Let's begin with the surface that the binder covered: a largely helical patch on a DUF2007 domain-containing protein from Rhodospirillales, with leucines and phenylalanines in the middle and charged residues around the edge. The binder was a nanobody of 126 residues. All the structures and outcomes I'll describe were computed, and none was measured.

Here is the target: MEVLLISNDPIRLGFLLLFLRGEGFEPVVFDAHMAVLEGSAGAIQRRLAVPLDQAASARRALAAAGEL

And here is the starting nanobody: QVQLVESGGGLVQAGGSLRLSCAASGNSSRLNIMGWYRQTPGSQRELVATIILYKDRPAGNTNYVDSVKGRFTISGDNAKNTVYLQMSSLKPEDTAVYYCNLRYYSSSRGSGYSYWGQGTQVTVSS

A model of the two together, with the target as the first chain:
């Protein structure tokens, strides 16, 4: 799995899950028990990720939507 | 700031059809996800179908829960700020209150937004 972004906003994460699934990706959100490599208070709670082979395309879709 | 008004619910016999409508008013984003959810008493709301809506281009991809695939169709009319759920081959287990939802993210405000309608009852008799 490859982490695309980190957010503490459950409404944003729900929106992004629906967006990425609609674009044909297989997103998941990891709960607060999954470690964050980037380290930032509040941001380490939830991670939006996709399978590694989808990561480049998913980042392009998010950037085109103004999410990255 | 967004208001959603559902219509089209009612009583129908199994095998029948209904069309739900949800009209949105107020300010939102150029990119919204709208959808239908349903709920029976004592349970959490269940996603039924979603559609990606763009202000300045045709509606994007749709998504469905497995139990309604092939029977329900979500569509959107961006000019009217309205989404529809065409329900066919209805079963008694489709009986629920159906809610419309609109979600978007505002990068300028740094937050996501989610709005719900008041719901419309769908009852499917055997």
């Amino acid at each position: 799995m490859e982490v695309l972004l980190i957010s503490n906003d459950p409404i944003r994460l729900g929106f992004l899950l629906l967006f990425l699934r609609g674009e044909g990706f297989e997103p998941v959100v990891f709960d607060a028990h999954m470690a964050v490599l980037e380290g930032s208070a509040g941001a380490i709670q939830r991670r939006l990720a996709v399978p590694l082979d989808q990561a480049a395309s998913a980042r392009r879709a998010l950037a085109a939507a103004g999410e990255l | 700031q967004v208001q959603l008004v559902e219509s089209g619910g009612g009583l129908v016999q199994a095998g029948g059809s209904l069309r739900l409508s949800c009209a949105a008013s107020g300010n939102s984003s150029r990119l919204n996800i709208m959808g239908w959810y349903r709920q029976t008493p004592g349970s959490q709301r269940e996603l039924v179908a979603t559609i990606i809506l763009y202000k300045d281009r045709p509606a994007g991809n749709t998504n469905y829960v497995d139990s309604v695939k092939g029977r329900f169709t979500i569509s959107g009319d961006n000019a009217k700020n309205t989404v529809y759920l065409q329900m066919s081959s209805l079963k008694p287990e489709d009986t629920a209150v159906y809610y419309c939802n609109l979600r978007y993210y505002s990068s300028s405000r740094g937050s996501g937004y989610s709005y719900w309608g008041q719901g419309t009852q769908v009852t499917v008799s055997s």

I number both chains sequentially, without an antibody numbering scheme. At the start, the binder's CDR1 lay against target F15, L18 and F19, its CDR2 met L18, F19 and G22, and its CDR3 reached D9, R12, F15, L18 and E67. A script chose the edits, and each step was built on and compared with the best design so far, which I'll call the parent.

## Step 1: I33L

The first edit was I33L, in CDR1, where the isoleucine sat against target F15, L18 and F19. The prediction was that I33L weakened binding, so the starting design remained the parent. The variant could not be placed reliably on the target, leaving no new contacts to inspect. Leucine is just as greasy as isoleucine but branches farther from the backbone, so I suspect shape mattered here.

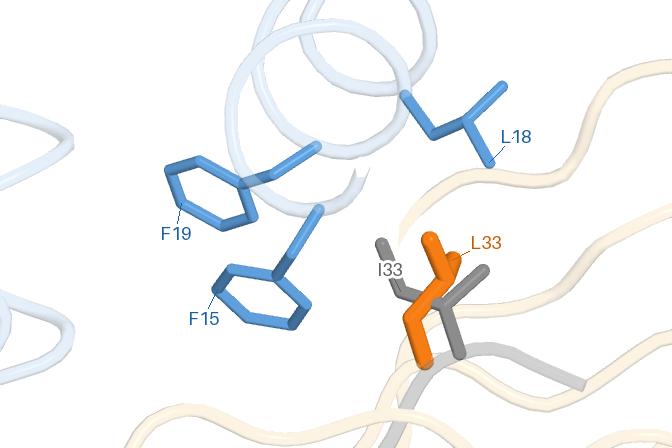
Binder edit I33L is shown beside target F15, L18 and F19, with the old side chain gray, the new one orange and the target's residues blue. Only one of the repeated predictions is pictured each time, with dashes for its possible hydrogen bonds; the description keeps to bonds found in a majority of the models.

## Step 2: R103P and S114D

Next came R103P and S114D, both in CDR3. The arginine rested on target L18, and the serine only grazed target I11. Predicted binding deteriorated relative to the parent, and no trustworthy complex emerged. Proline constrains the backbone, while aspartate would put a charge near a hydrophobic side chain. Either could have been responsible.

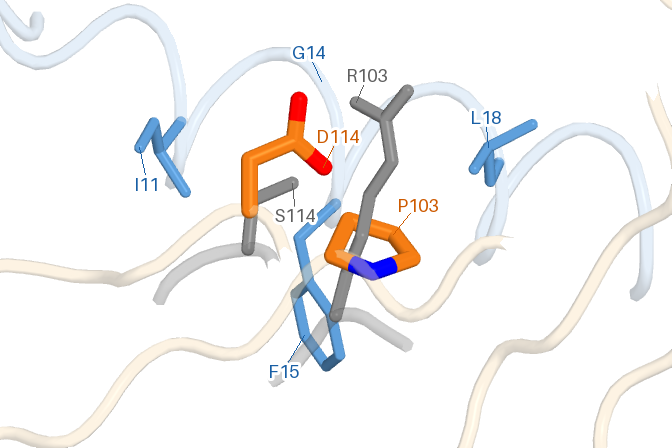
R103P and S114D are shown with target I11, G14, F15 and L18.

## Step 3: R103E, S107T and G112V

This step combined R103E, S107T and G112V in CDR3. Binder R103 lay on target L18, S107 had no lasting contact, and the backbone of G112 hydrogen-bonded to target D9. With these edits, the binder likely fell below the parent. Its placement was uncertain, so I can only suggest causes: the reversed charge, or a branched valine where the loop may have needed glycine's flexibility.

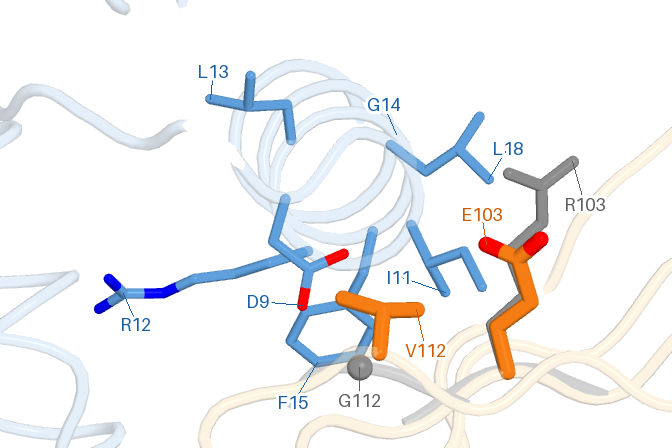
G112V and R103E are laid onto the parent's pose, among target residues including D9, I11, F15 and L18.

## Step 4: Y104R, Y105R and S114T

Staying in CDR3, we had Y104R, Y105R and S114T. Binder Y105 packed against target R12, F15 and E67, whereas Y104 just brushed F15 and S114 just brushed I11. The computed effect on binding was detrimental, and no clear binding position was found. Adding positive charges near the target's R12 and F15 may have been costly, but the edits weren't separated.

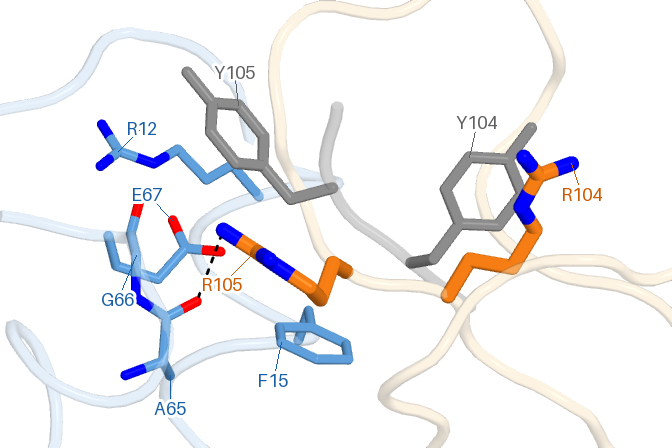
Y105R and Y104R are shown with target R12, F15, A65, G66 and E67.

## Step 5: I33F

With I33F, an aromatic ring replaced the CDR1 isoleucine that met target F15, L18 and F19. My read of the prediction was a probable loss in affinity. There was no dependable structure to examine. A ring might seem a natural partner for phenylalanines, but this space may have suited isoleucine's particular outline.

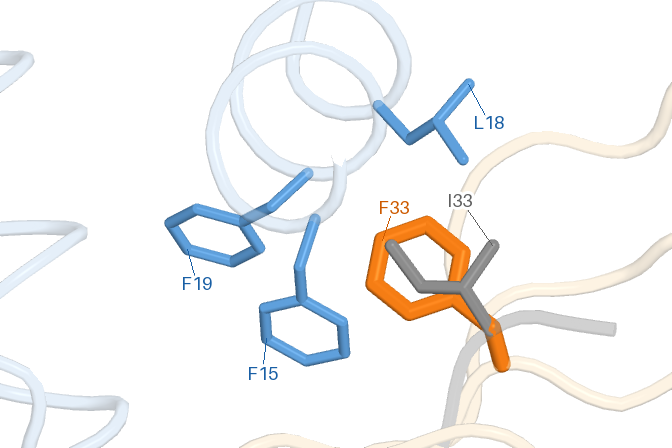
I33F is shown with target F15, L18 and F19.

## Step 6: R103Y

R103Y changed only the CDR3 arginine that leaned on target L18. Carrying it, the binder formed a weaker predicted interaction than the parent, with no settled pose. Arginine's long, flexible stem can pack against a leucine while its charged tip stays in water, and perhaps tyrosine couldn't follow the same path.

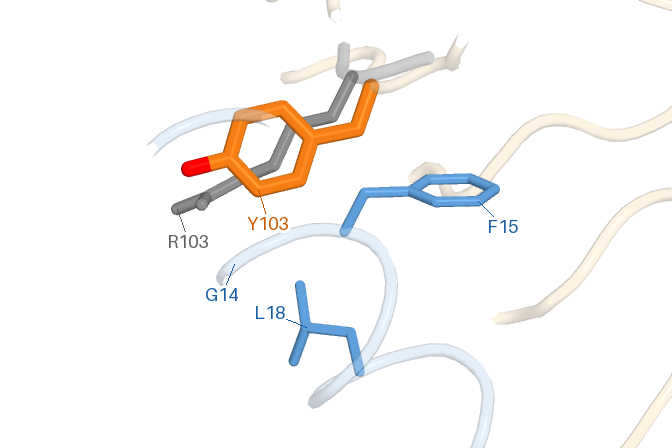
R103Y is shown with target G14, F15 and L18.

## Step 7: S111K

S111K replaced a CDR3 serine that had only a glancing contact with target D9. The edit had essentially no effect on predicted binding, and the parent stayed. The lysine hardly reached D9 either, although binder L31 picked up target A65. Opposite charges were near each other, but I'd infer that they were too loosely engaged to help.

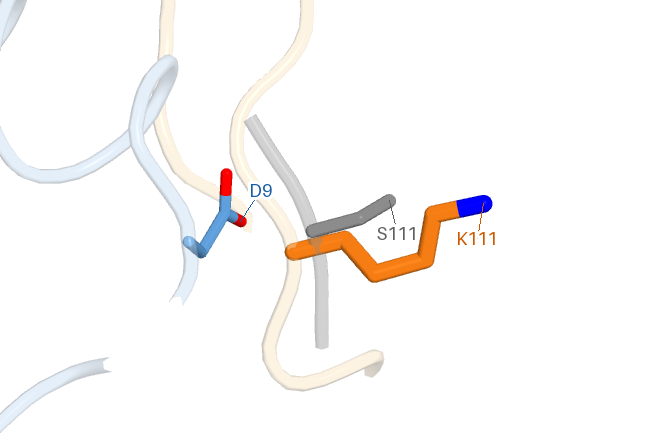
S111K is shown with target D9.

## Step 8: G112N

G112N put a side chain on the CDR3 glycine whose backbone bonded to target D9. Modelled binding held about steady, so the edit wasn't carried forward.

The pose shifted, though. The asparagine packed on target I11 and hydrogen-bonded to its backbone, while binder L31, I52 and Y54 gained target A65, E23 and F19, respectively. Meanwhile, the binder's framework residue N61 lost its hydrogen bond and packing with target G22, and binder R103 left target L18. The gains and losses apparently cancelled.

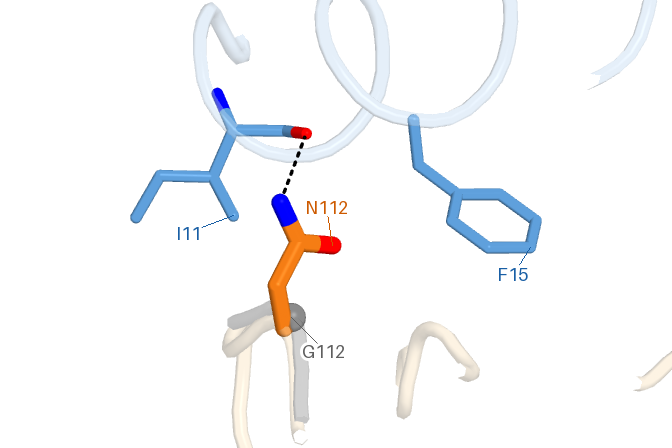
G112N is shown with target I11 and F15, with the old binder laid onto the new pose.

## Step 9: I33W

I33W brought the largest side chain to the CDR1 position facing target F15, L18 and F19. With tryptophan there, the binder was expected to fall short of the parent, and it found no convincing place on the target. Since leucine and phenylalanine had also lost ground, the simplest inference was a snug site that cared about shape as well as size.

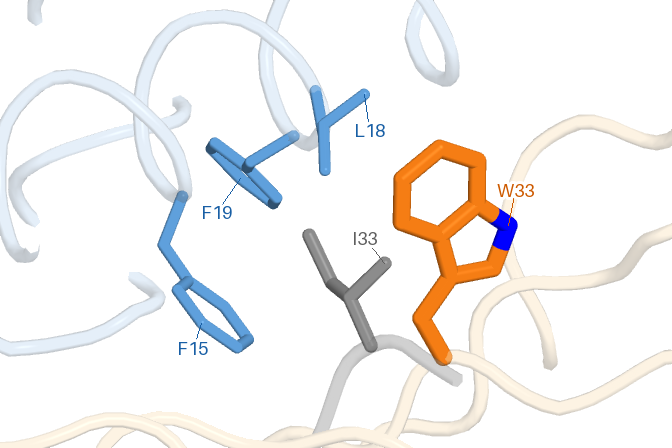
I33W is shown with target F15, L18 and F19.

## Step 10: I33L, T50I and Y105D

Here I33L, T50I and Y105D touched all three CDRs. Binder I33 met target F15, L18 and F19, T50 met L18, and Y105 met R12, F15 and E67. The predicted effect was unfavorable, and the complex was too uncertain to interpret. Aspartate near target E67 could have been repelled, but I33L had already hurt on its own, so neither partner edit can be judged.

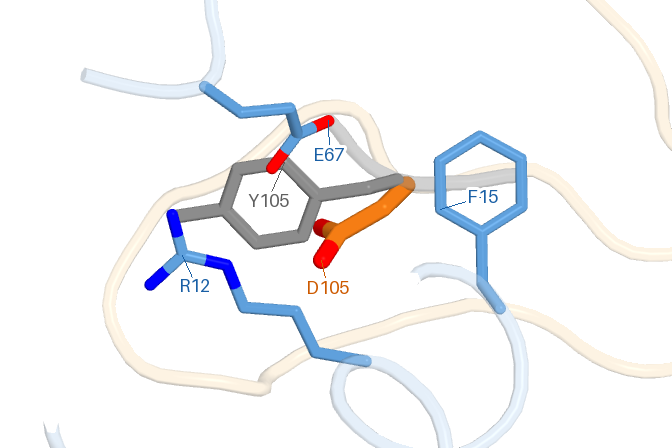
Y105D is laid onto the parent's pose beside target R12, F15 and E67.

## Step 11: I33N, I52Q and Y105L

This step made I33N, I52Q and Y105L. Binder I33 covered target F15, L18 and F19, I52 in CDR2 covered F19 and G22, and Y105 lay against R12, F15 and E67. I read the computed result as a likely drop in affinity. No reliable pose remained. Polar amides probably made poor covers for target F19 and its neighbors, and the leucine's own effect stayed unknown.

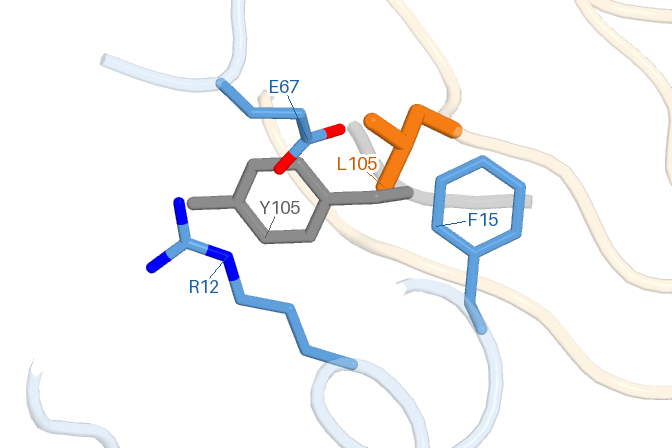
Y105L is laid onto the parent's pose beside target R12, F15 and E67.

## Step 12: I33L, Y54F and Y105R

Then came I33L, Y54F and Y105R. Binder I33 and Y105 sat on either side's usual partners, target F15, L18 and F19 for the first and R12, F15 and E67 for the second, while Y54 in CDR2 skimmed F19 and E23. This variant's modelled interaction was weaker than the parent's, and its position was unresolved. Again, I33L alone could have accounted for that.

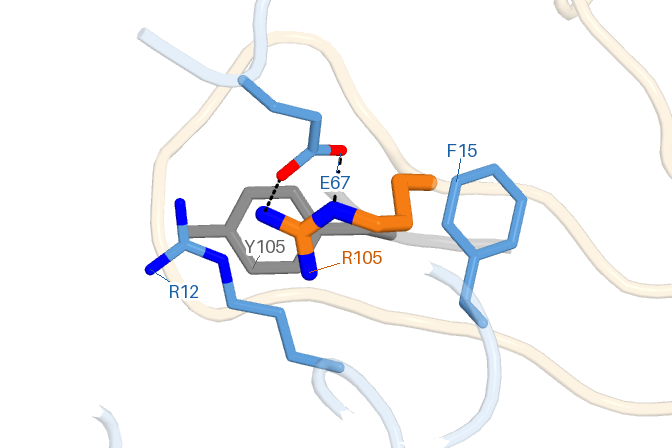
Y105R is shown with target R12, F15 and E67.

## Step 13: Y105M

Y105M swapped the CDR3 tyrosine lying against target R12, F15 and E67 for methionine. The edit improved predicted binding, and this design became the parent. Methionine kept those partners and also reached target L16, while binder L31 gained target A65. That last contact had appeared in the neutral steps too, so I'd look to the methionine itself: a flexible, unbranched, hydrophobic chain probably settled into this spot better than a rigid ring.

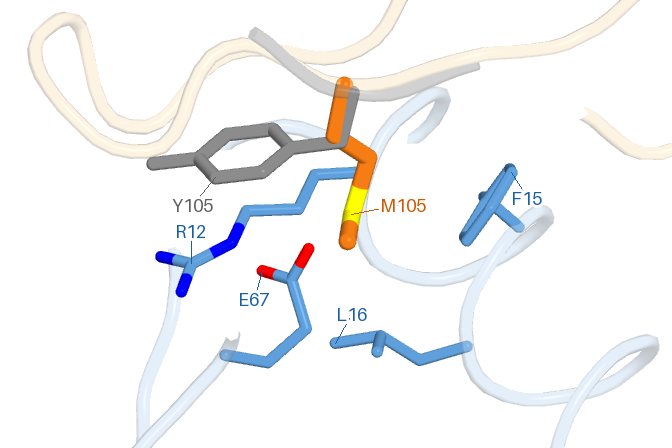
Y105M is shown with target R12, F15, L16 and E67.

## Step 14: L31M, S107W and S114I

On that parent came L31M in CDR1, with S107W and S114I in CDR3. Binder L31 now touched target F15 and A65, S107 hydrogen-bonded to the backbone of target G66, and S114 grazed target I11. Computed binding improved over the parent, and all three edits were carried forward.

Binder M31 kept target F15 and A65 and added F19 and L68. W107 gave up the hydrogen bond but spread over target L16, L62, A65 and G66, and I114 packed against target I11. Binder Y54 also reached target L68. Covering more hydrophobic surface was the likely benefit, though I can't assign it to any one edit.

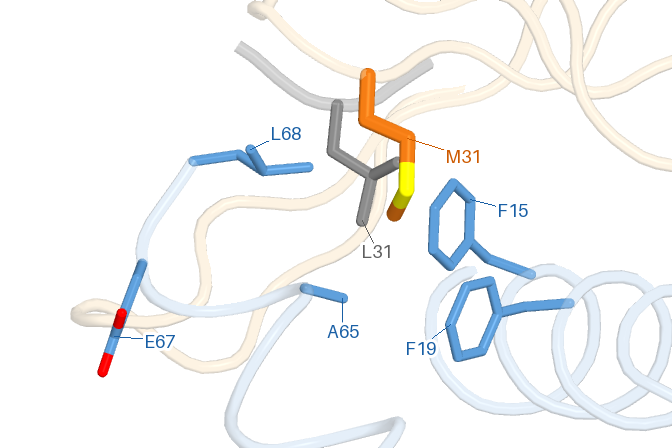
L31M is shown with target F15, F19, A65, E67 and L68.

## Step 15: M31R and S111D

M31R and S111D each introduced a charge. Binder M31 nestled among target F15, F19, A65 and L68, while S111 lightly touched target D9 and R12. With this pair, predicted binding fell far below the parent's, and both edits were dropped. No credible pose was left. I suspect the cost of burying arginine among hydrophobic residues, although aspartate near target D9 may have contributed.

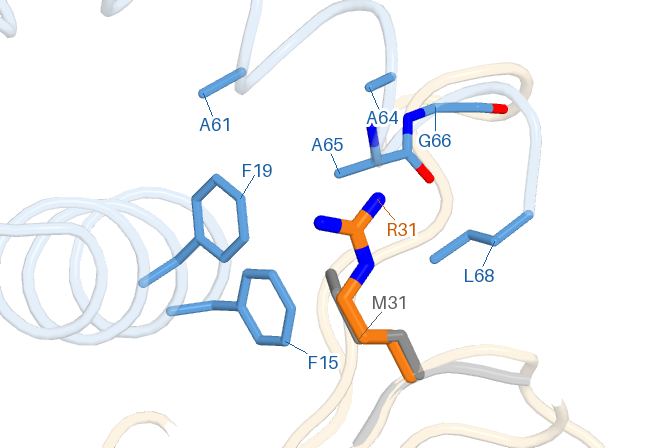
M31R is laid onto the parent's pose, among target residues including F15, F19, A65 and L68.

## Step 16: T50F and S111V

This step paired T50F in CDR2 with S111V in CDR3. The threonine touched target L18, and the serine sat at the fringe of target D9 and R12. The modelled effect on binding was favorable, and the variant became the parent.

Binder F50 extended across target L18, R21 and G22, while V111 only brushed D9. Binder Y54 gained a hydrogen bond to target E23, and W107 gained target F15. In exchange, binder N61 lost its hydrogen bond and packing with target G22, and binder G112 lost its bond to target D9. A flat ring can lie close to a helix where glycine leaves room, which makes F50 a plausible cause, but it was never tested alone.

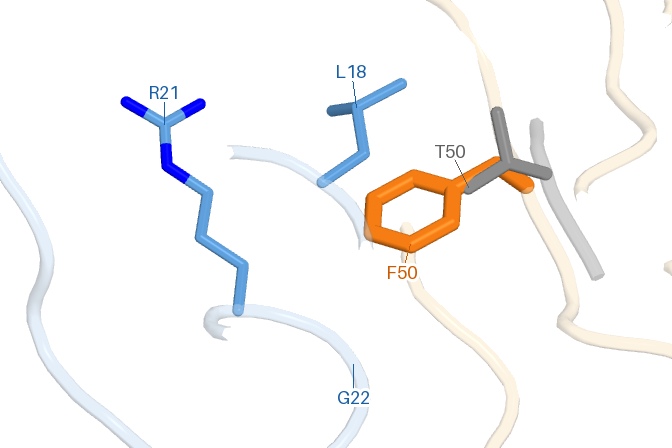
T50F is shown with target L18, R21 and G22.

## What this target wants

That last design was the best overall, with a confidently modelled interface and far better predicted binding than the start. It carried L31M, T50F, Y105M, S107W, S111V and S114I.

Here is its sequence: QVQLVESGGGLVQAGGSLRLSCAASGNSSRMNIMGWYRQTPGSQRELVAFIILYKDRPAGNTNYVDSVKGRFTISGDNAKNTVYLQMSSLKPEDTAVYYCNLRYMSWSRGVGYIYWGQGTQVTVSS

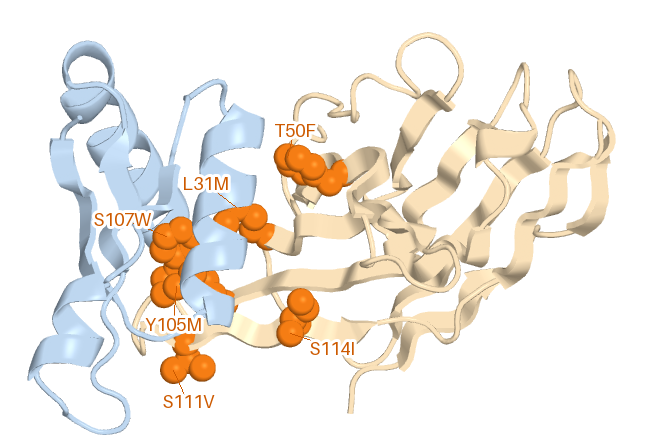
The whole final complex is shown with the target pale blue, the binder pale orange and the side chains that differ from the start as orange spheres.

The predictions favored a well-fitted hydrophobic cover over target F15, L16, L18 and F19. On the binder, that meant keeping isoleucine at 33 and arginine at 103, and using flexible methionine at 105, the only edit that helped in isolation. The best design also kept I52 against target F19 and G22, and Y54 bonded to target E23.

Around that center, with credit shared among edits, the predictions favored methionine at binder position 31, aromatic rings at 50 and 107, and isoleucine at 114 against target I11. Position 111 made little contact, and the starting hydrogen bonds to target D9 and G22 could be traded away.

They argued against reshaping or enlarging binder I33 and against tyrosine at 103. More tentatively, since those edits came in groups, they disfavored charges at binder positions 31 and 105, and polar side chains at 33 and 52, facing the target's hydrophobic center.